# Designing a minibinder against a putative methyltransferase from Gluconacetobacter diazotrophicus

Target sequence: MTTSAYERRKYATTLDHVGRGPFGLALELGCAIGIMSRALAARCDRLVAVDTAATALDHARRHCADCNRITFHRAFLPAEFPALRPGSCDLVVISELLYFLSPADIRRLADRVLAVRRPGGPIVLANWTGPTDTPCSGDDAATLFVARCRDRGLAMTVTAYHDGYRLDRLS

Starting minibinder, 69 residues: MDYARLDAQLREIERRADRLEMTDRERRKYREAKRKLDRLVDAEEPEEEIAMALYKLDQAVNNTELRLR

The binder's third helix supplies most of the interface. It runs from target residues S4 and R8, across I33 and T52 through A56, to F76 and F100. Helix 2 meets the target loop around D133, and helix 1 sits beside the target's T55 and R62.

All structures and binding effects here are model predictions, so experiments might show something different. Each mutant is built on, and compared with, the best design so far, called the incumbent.

## The ends of helix 3 and their surroundings

The first mutant changes N to F at position 63 and L to Q at position 66, late in helix 3, where N63 touches target F100 and L66 touches target F76. The pair is predicted to be beneficial and is kept. F63 contacts the target's F100 and T134, while Q66 hydrogen bonds to its L77 backbone. Aromatic packing and the added hydrogen bond could each contribute.

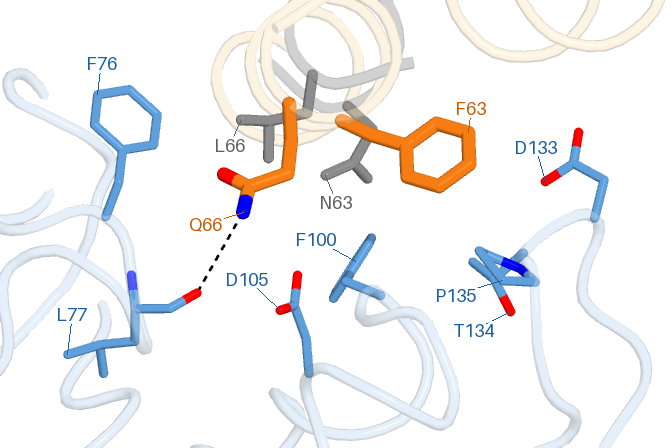
N to F at position 63 and L to Q at position 66, with old side chains gray, new ones orange, and target residues including F76, L77 and F100 blue. Dashes in these pictures mark polar contacts in a single prediction; only those that persist from model to model count as bonds in the text.

Next come K to L at position 29 in helix 2 and E to S at position 49 early in helix 3. In the incumbent, K29 only grazes target D133, and E49 hydrogen bonds to target T2 and S4. This mutant ranks higher and becomes the incumbent. Both new side chains make little contact, but binder R28 gains a salt bridge to target D133 and binder R25 reaches target T134. The benefit may therefore be indirect, through better seating of helix 2.

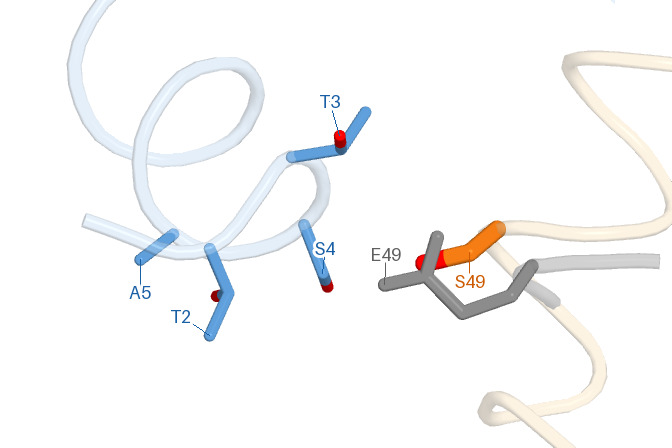
E to S at position 49, beside target T2, T3 and S4.

E to L at position 48 and F to R at position 63 alter both ends of helix 3. E48 forms a salt bridge with target R8 and touches target I35, while F63 now lies against the target's L97 and F100. The result is a large predicted loss. L48 contacts target I33 and I35 but cannot pair with a charge; R63 bonds to the target's D133 backbone but leaves its L97. Either the missing salt bridge or the poorer hydrophobic packing could be responsible.

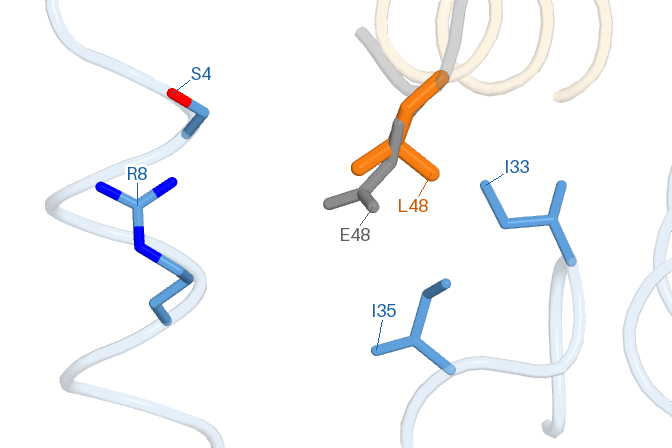
E to L at position 48, with target R8, I33 and I35.

## Helix 2 and the target's D133 loop

Binder R25 rests against target D133 and T134, while binder L29 brushes those two and target F100. Substituting R to K at position 25 and L to M at position 29 is predicted to be neutral, so the incumbent stays. K25 has only a faint contact with target D133, whereas M29 settles against target F100 and D133. Lysine may suffice because it keeps the charge, or the two changes may offset each other.

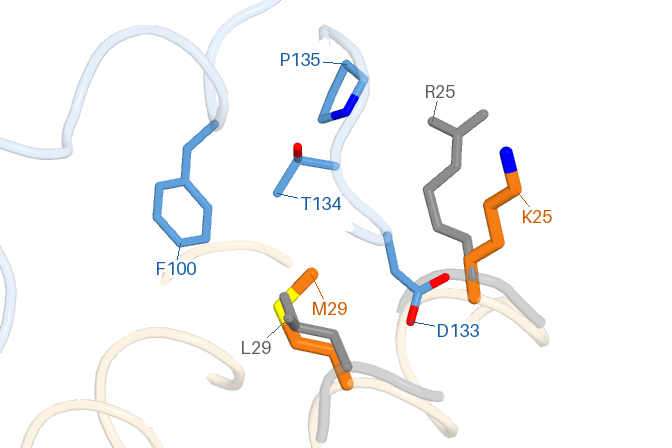
R to K at position 25 and L to M at position 29, near target F100 and D133.

Another mutant combines R to S at position 25 with R to Q at position 28, replacing both arginines that touch target D133, including its salt bridge partner R28. It ranks lower. S25 hydrogen bonds to that aspartate's backbone and Q28 still touches it, but neither is charged. This suggests that the acidic loop prefers positive neighbors.

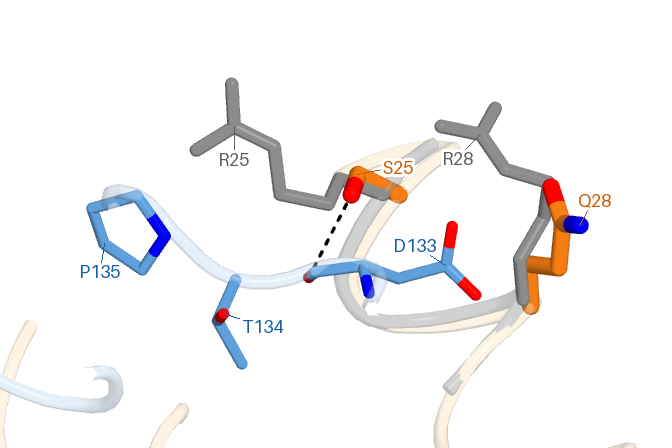
R to S at position 25 and R to Q at position 28, facing target D133, T134 and P135.

R to F at position 25 and L to F at position 29 put rings in place of the arginine on the target loop and the lightly engaged leucine. By the score, this mutant is far inferior. F25 still touches target D133 and T134, and F29 meets target F100, but binder R28 loses some contact with the aspartate. Bulky, uncharged groups probably suit this polar loop poorly.

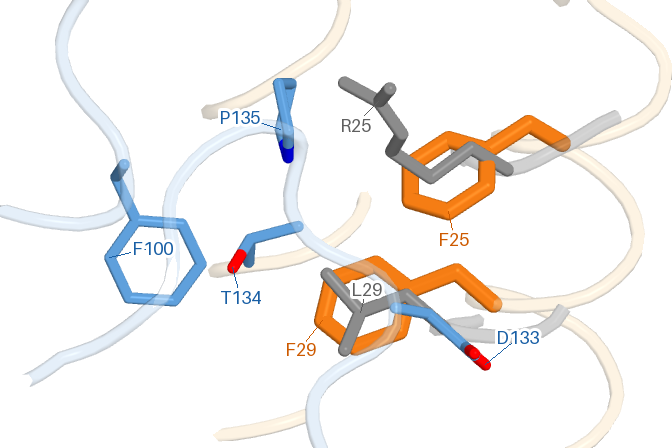
R to F at position 25 and L to F at position 29, with target F100, D133 and T134.

R to Y at position 25 comes with E to L at position 48, changing the residues that meet the target's D133 loop and R8, respectively. The combination is predicted to be strongly deleterious. Y25 adds a hydrogen bond to the target's T134 backbone, and L48 again contacts target I33 and I35. These apparently fail to make up for removing two complementary charges, though the cost cannot be divided between them.

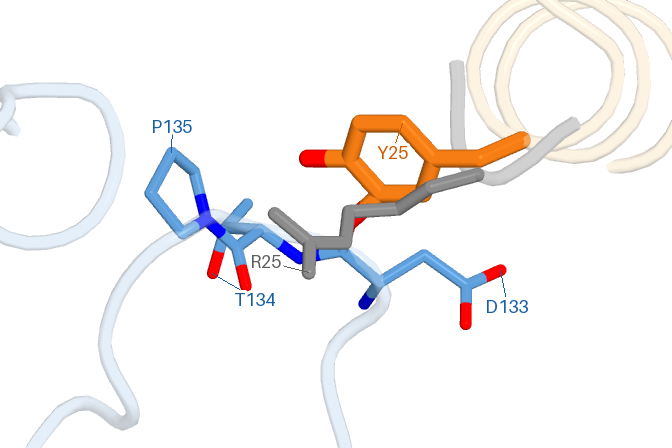
R to Y at position 25, beside target D133, T134 and P135.

The next substitutions are R to M at position 25, against target D133 and T134, and L to M at position 54, where helix 3 touches target T55. A predicted loss follows. M25 extends its contacts to target P135, and M54 keeps the leucine's partner. Since packing is largely preserved, the missing charge is a plausible cause, although a cost from M54 cannot be excluded.

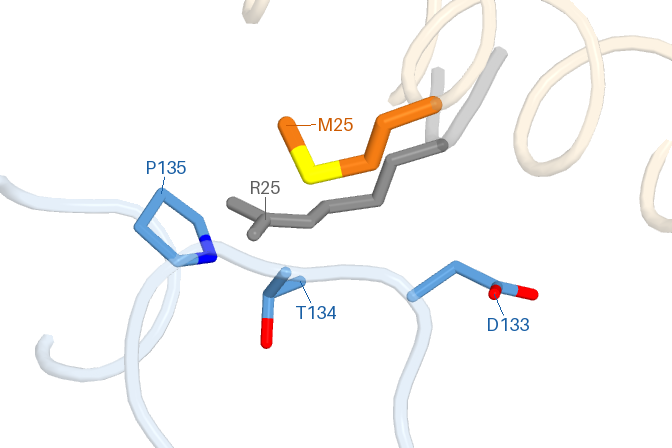
R to M at position 25, with the target loop from D133 to P135.

## Along the face of helix 3

Binder N62 hydrogen bonds to target T52 and R74, and its neighbor F63 covers target L97 and F100. With N to D at position 62 and F to V at position 63, the design ranks lower. D62 gains a salt bridge to target R74, but V63 no longer reaches target L97. The smaller hydrophobic contact, or the cost of desolvating a carboxylate, may outweigh the new ion pair.

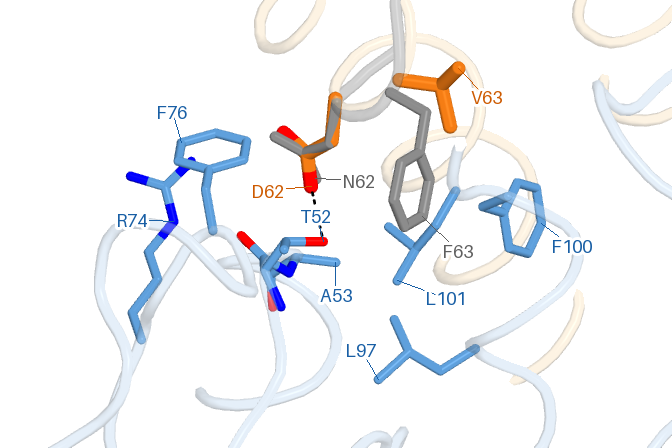
N to D at position 62 and F to V at position 63, among target T52, R74, L97 and F100.

L to A at position 40 changes a helix 2 residue with no stable target contact, and Q to L at position 59 changes one lying against target F100. Together they give a predicted gain, and both carry forward. L59 touches the same ring, a natural partner for a nonpolar side chain, and binder S49 now bonds to the target's S4 backbone. A40 stays off the interface, though it could affect how the helices sit.

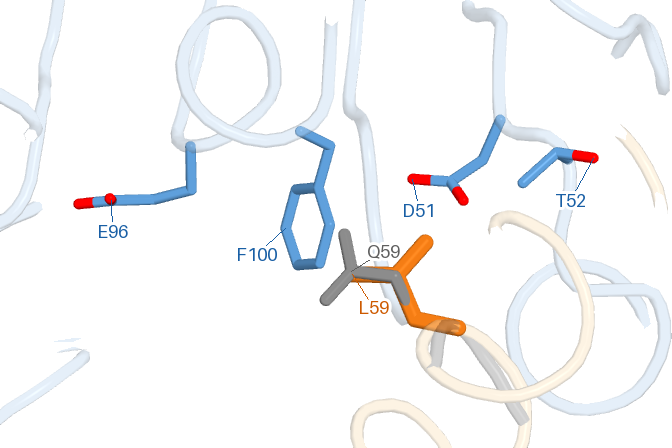
Q to L at position 59, near target T52 and F100.

On this incumbent, E to I at position 47 is paired with D to E at position 58. E47 skims target H59 and R62, while binder D58 hydrogen bonds to target A54 and T55. The ranking is essentially unchanged, and the pair is not adopted. I47 makes no lasting contact, and E58 reproduces the aspartate's hydrogen bonds, which likely explains the tolerance.

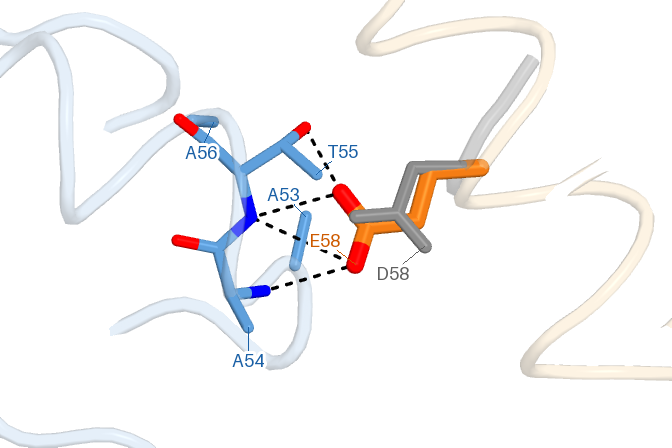
D to E at position 58, beside target A53, A54 and T55.

## Helix 1 and the target's R62

Binder R5 sits against the like-charged target R62, and binder E48 now bonds to target S4 as well as R8. The mutant with R to E at position 5 and E to L at position 48 is inferior by the score. E5 forms a salt bridge with target R62, but L48 makes only glancing contacts. Every mutant containing L48 has ranked lower, which points to the glutamate's importance without isolating it.

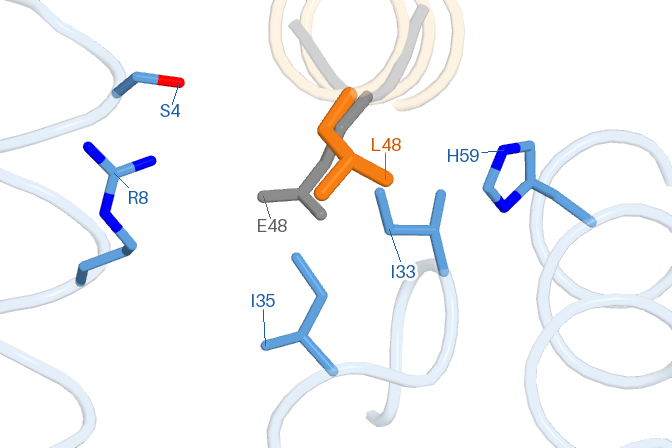
E to L at position 48, with target S4, R8, I35 and H59.

R to M at position 5 also replaces the arginine beside target R62, this time with I to R at position 13, where the isoleucine just reaches target T55. The predicted effect is neutral, and the incumbent remains. M5 leaves the interface and R13 hydrogen bonds to target T55, while binder Q9 loses its contacts with target T55 and D58. Either the repulsion matters little or these changes cancel.

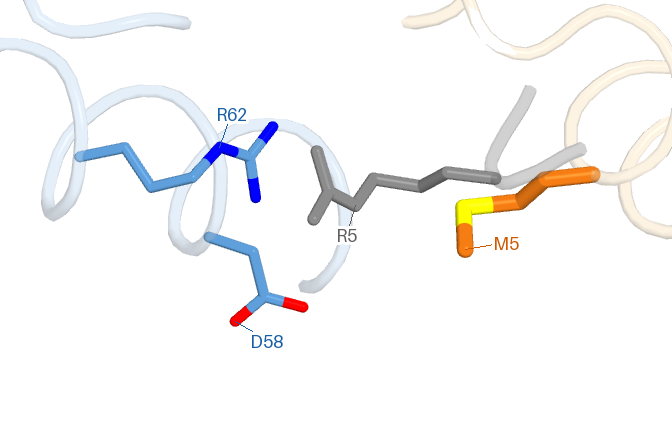
R to M at position 5, near target D58 and R62.

## Helices 2 and 3 at the edges of the site

S to E at position 49 and F to N at position 63 restore two starting residues. S49 bonds to the target's S4 backbone, and F63 contacts its L97 and F100. The reversal is predicted to be deleterious. E49 recovers hydrogen bonds to target T2 and S4, but N63 does not reach target L97. As with valine and arginine, losing the ring at position 63 is a plausible cost.

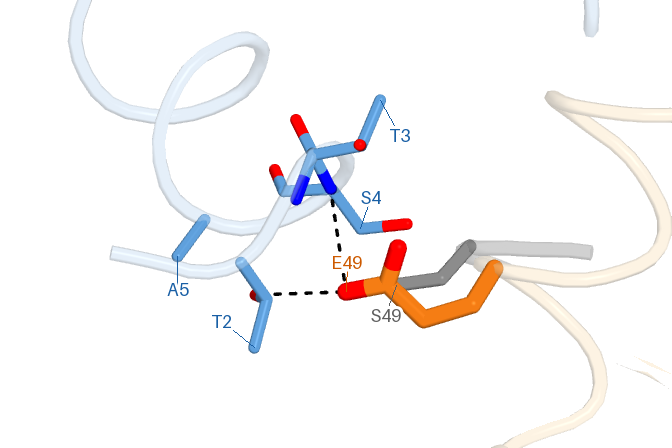
S to E at position 49, alongside target T2, T3 and S4.

R to Y at position 25 is now combined with E to S at position 47. R25 spans target D133 through P135, whereas E47 has only slight contact with target H59 and R62. This mutant ranks far lower. Y25 hydrogen bonds to the loop backbone, S47 has no steady partner, and binder R28 and E48 lose some contacts. Because position 47 tolerated an earlier change, tyrosine is the likelier cause.

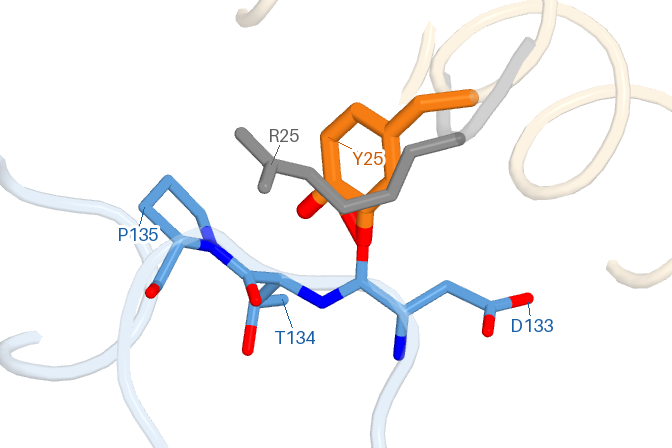
R to Y at position 25, facing target D133, T134 and P135.

Another pairing is R to K at position 25, on that same loop, and Q to R at position 66, where glutamine touches target F76 and bonds to the target's L77 backbone. It produces a predicted loss. R66 keeps both contacts and adds target L101, while K25 scarcely reaches target D133. Lysine was tolerated alongside M29, so either its reduced contact goes uncompensated here or R66 has a cost that the contacts do not reveal.

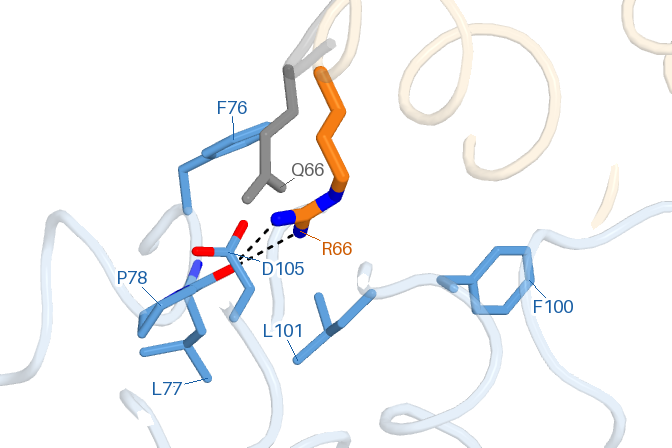
Q to R at position 66, with target F76, L77 and L101.

R to Q at position 25 and N to H at position 62 replace the arginine along the target's D133 loop and the asparagine bonded to target T52 and R74. The design ranks below the incumbent. Q25 bonds to the loop backbone, but binder R28 loses its salt bridge. H62 keeps the bond to target T52 and loses the one to target R74. Weakened polar interactions at either site could explain the result.

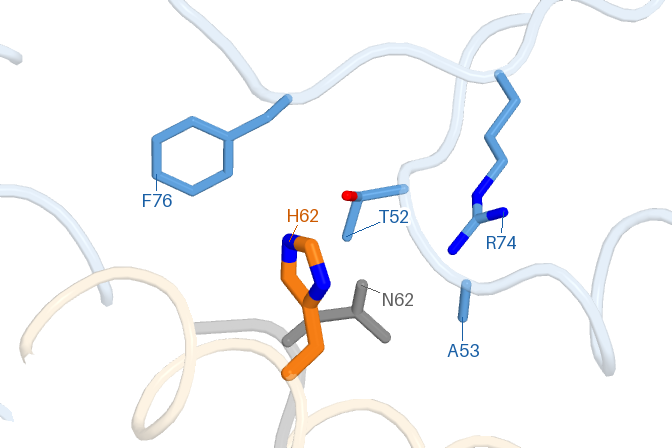
N to H at position 62, among target T52, R74 and F76.

## What this target wants from a binder

The best design carries K to L at position 29, L to A at position 40, E to S at position 49, Q to L at position 59, N to F at position 63 and L to Q at position 66. It ranks far higher than the start, and its interface is predicted with confidence.

Final sequence: MDYARLDAQLREIERRADRLEMTDRERRLYREAKRKLDRAVDAEEPEESIAMALYKLDLAVNFTEQRLR

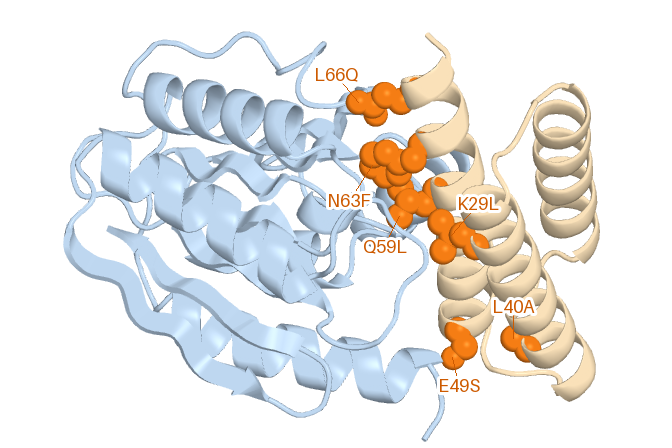
The final complex, with the target pale blue, the binder pale orange and side chains that differ from the start as orange spheres.

Because the substitutions came in pairs, preferences at single positions are inferences. The predictions favor hydrophobic side chains against target F100, with leucine at binder position 59 and phenylalanine at 63, the latter also reaching target L97. Beside these, they favor the neutral hydrogen bonding groups of binder N62 and Q66. Binder A51, M52, Y55 and K56 form central contacts but were never varied, and position 58 accepts either acidic residue.

At the edges, the predictions favor complementary charge: glutamate at binder position 48 for target R8, and arginines at 25 and 28 for the target's D133 loop. Binder positions 5 and 47 appear more permissive. The changes to avoid, on these predictions, are uncharged and especially aromatic residues at 25, leucine at 48, and removing the ring at 63, even when the mutant gains a hydrogen bond or salt bridge in exchange.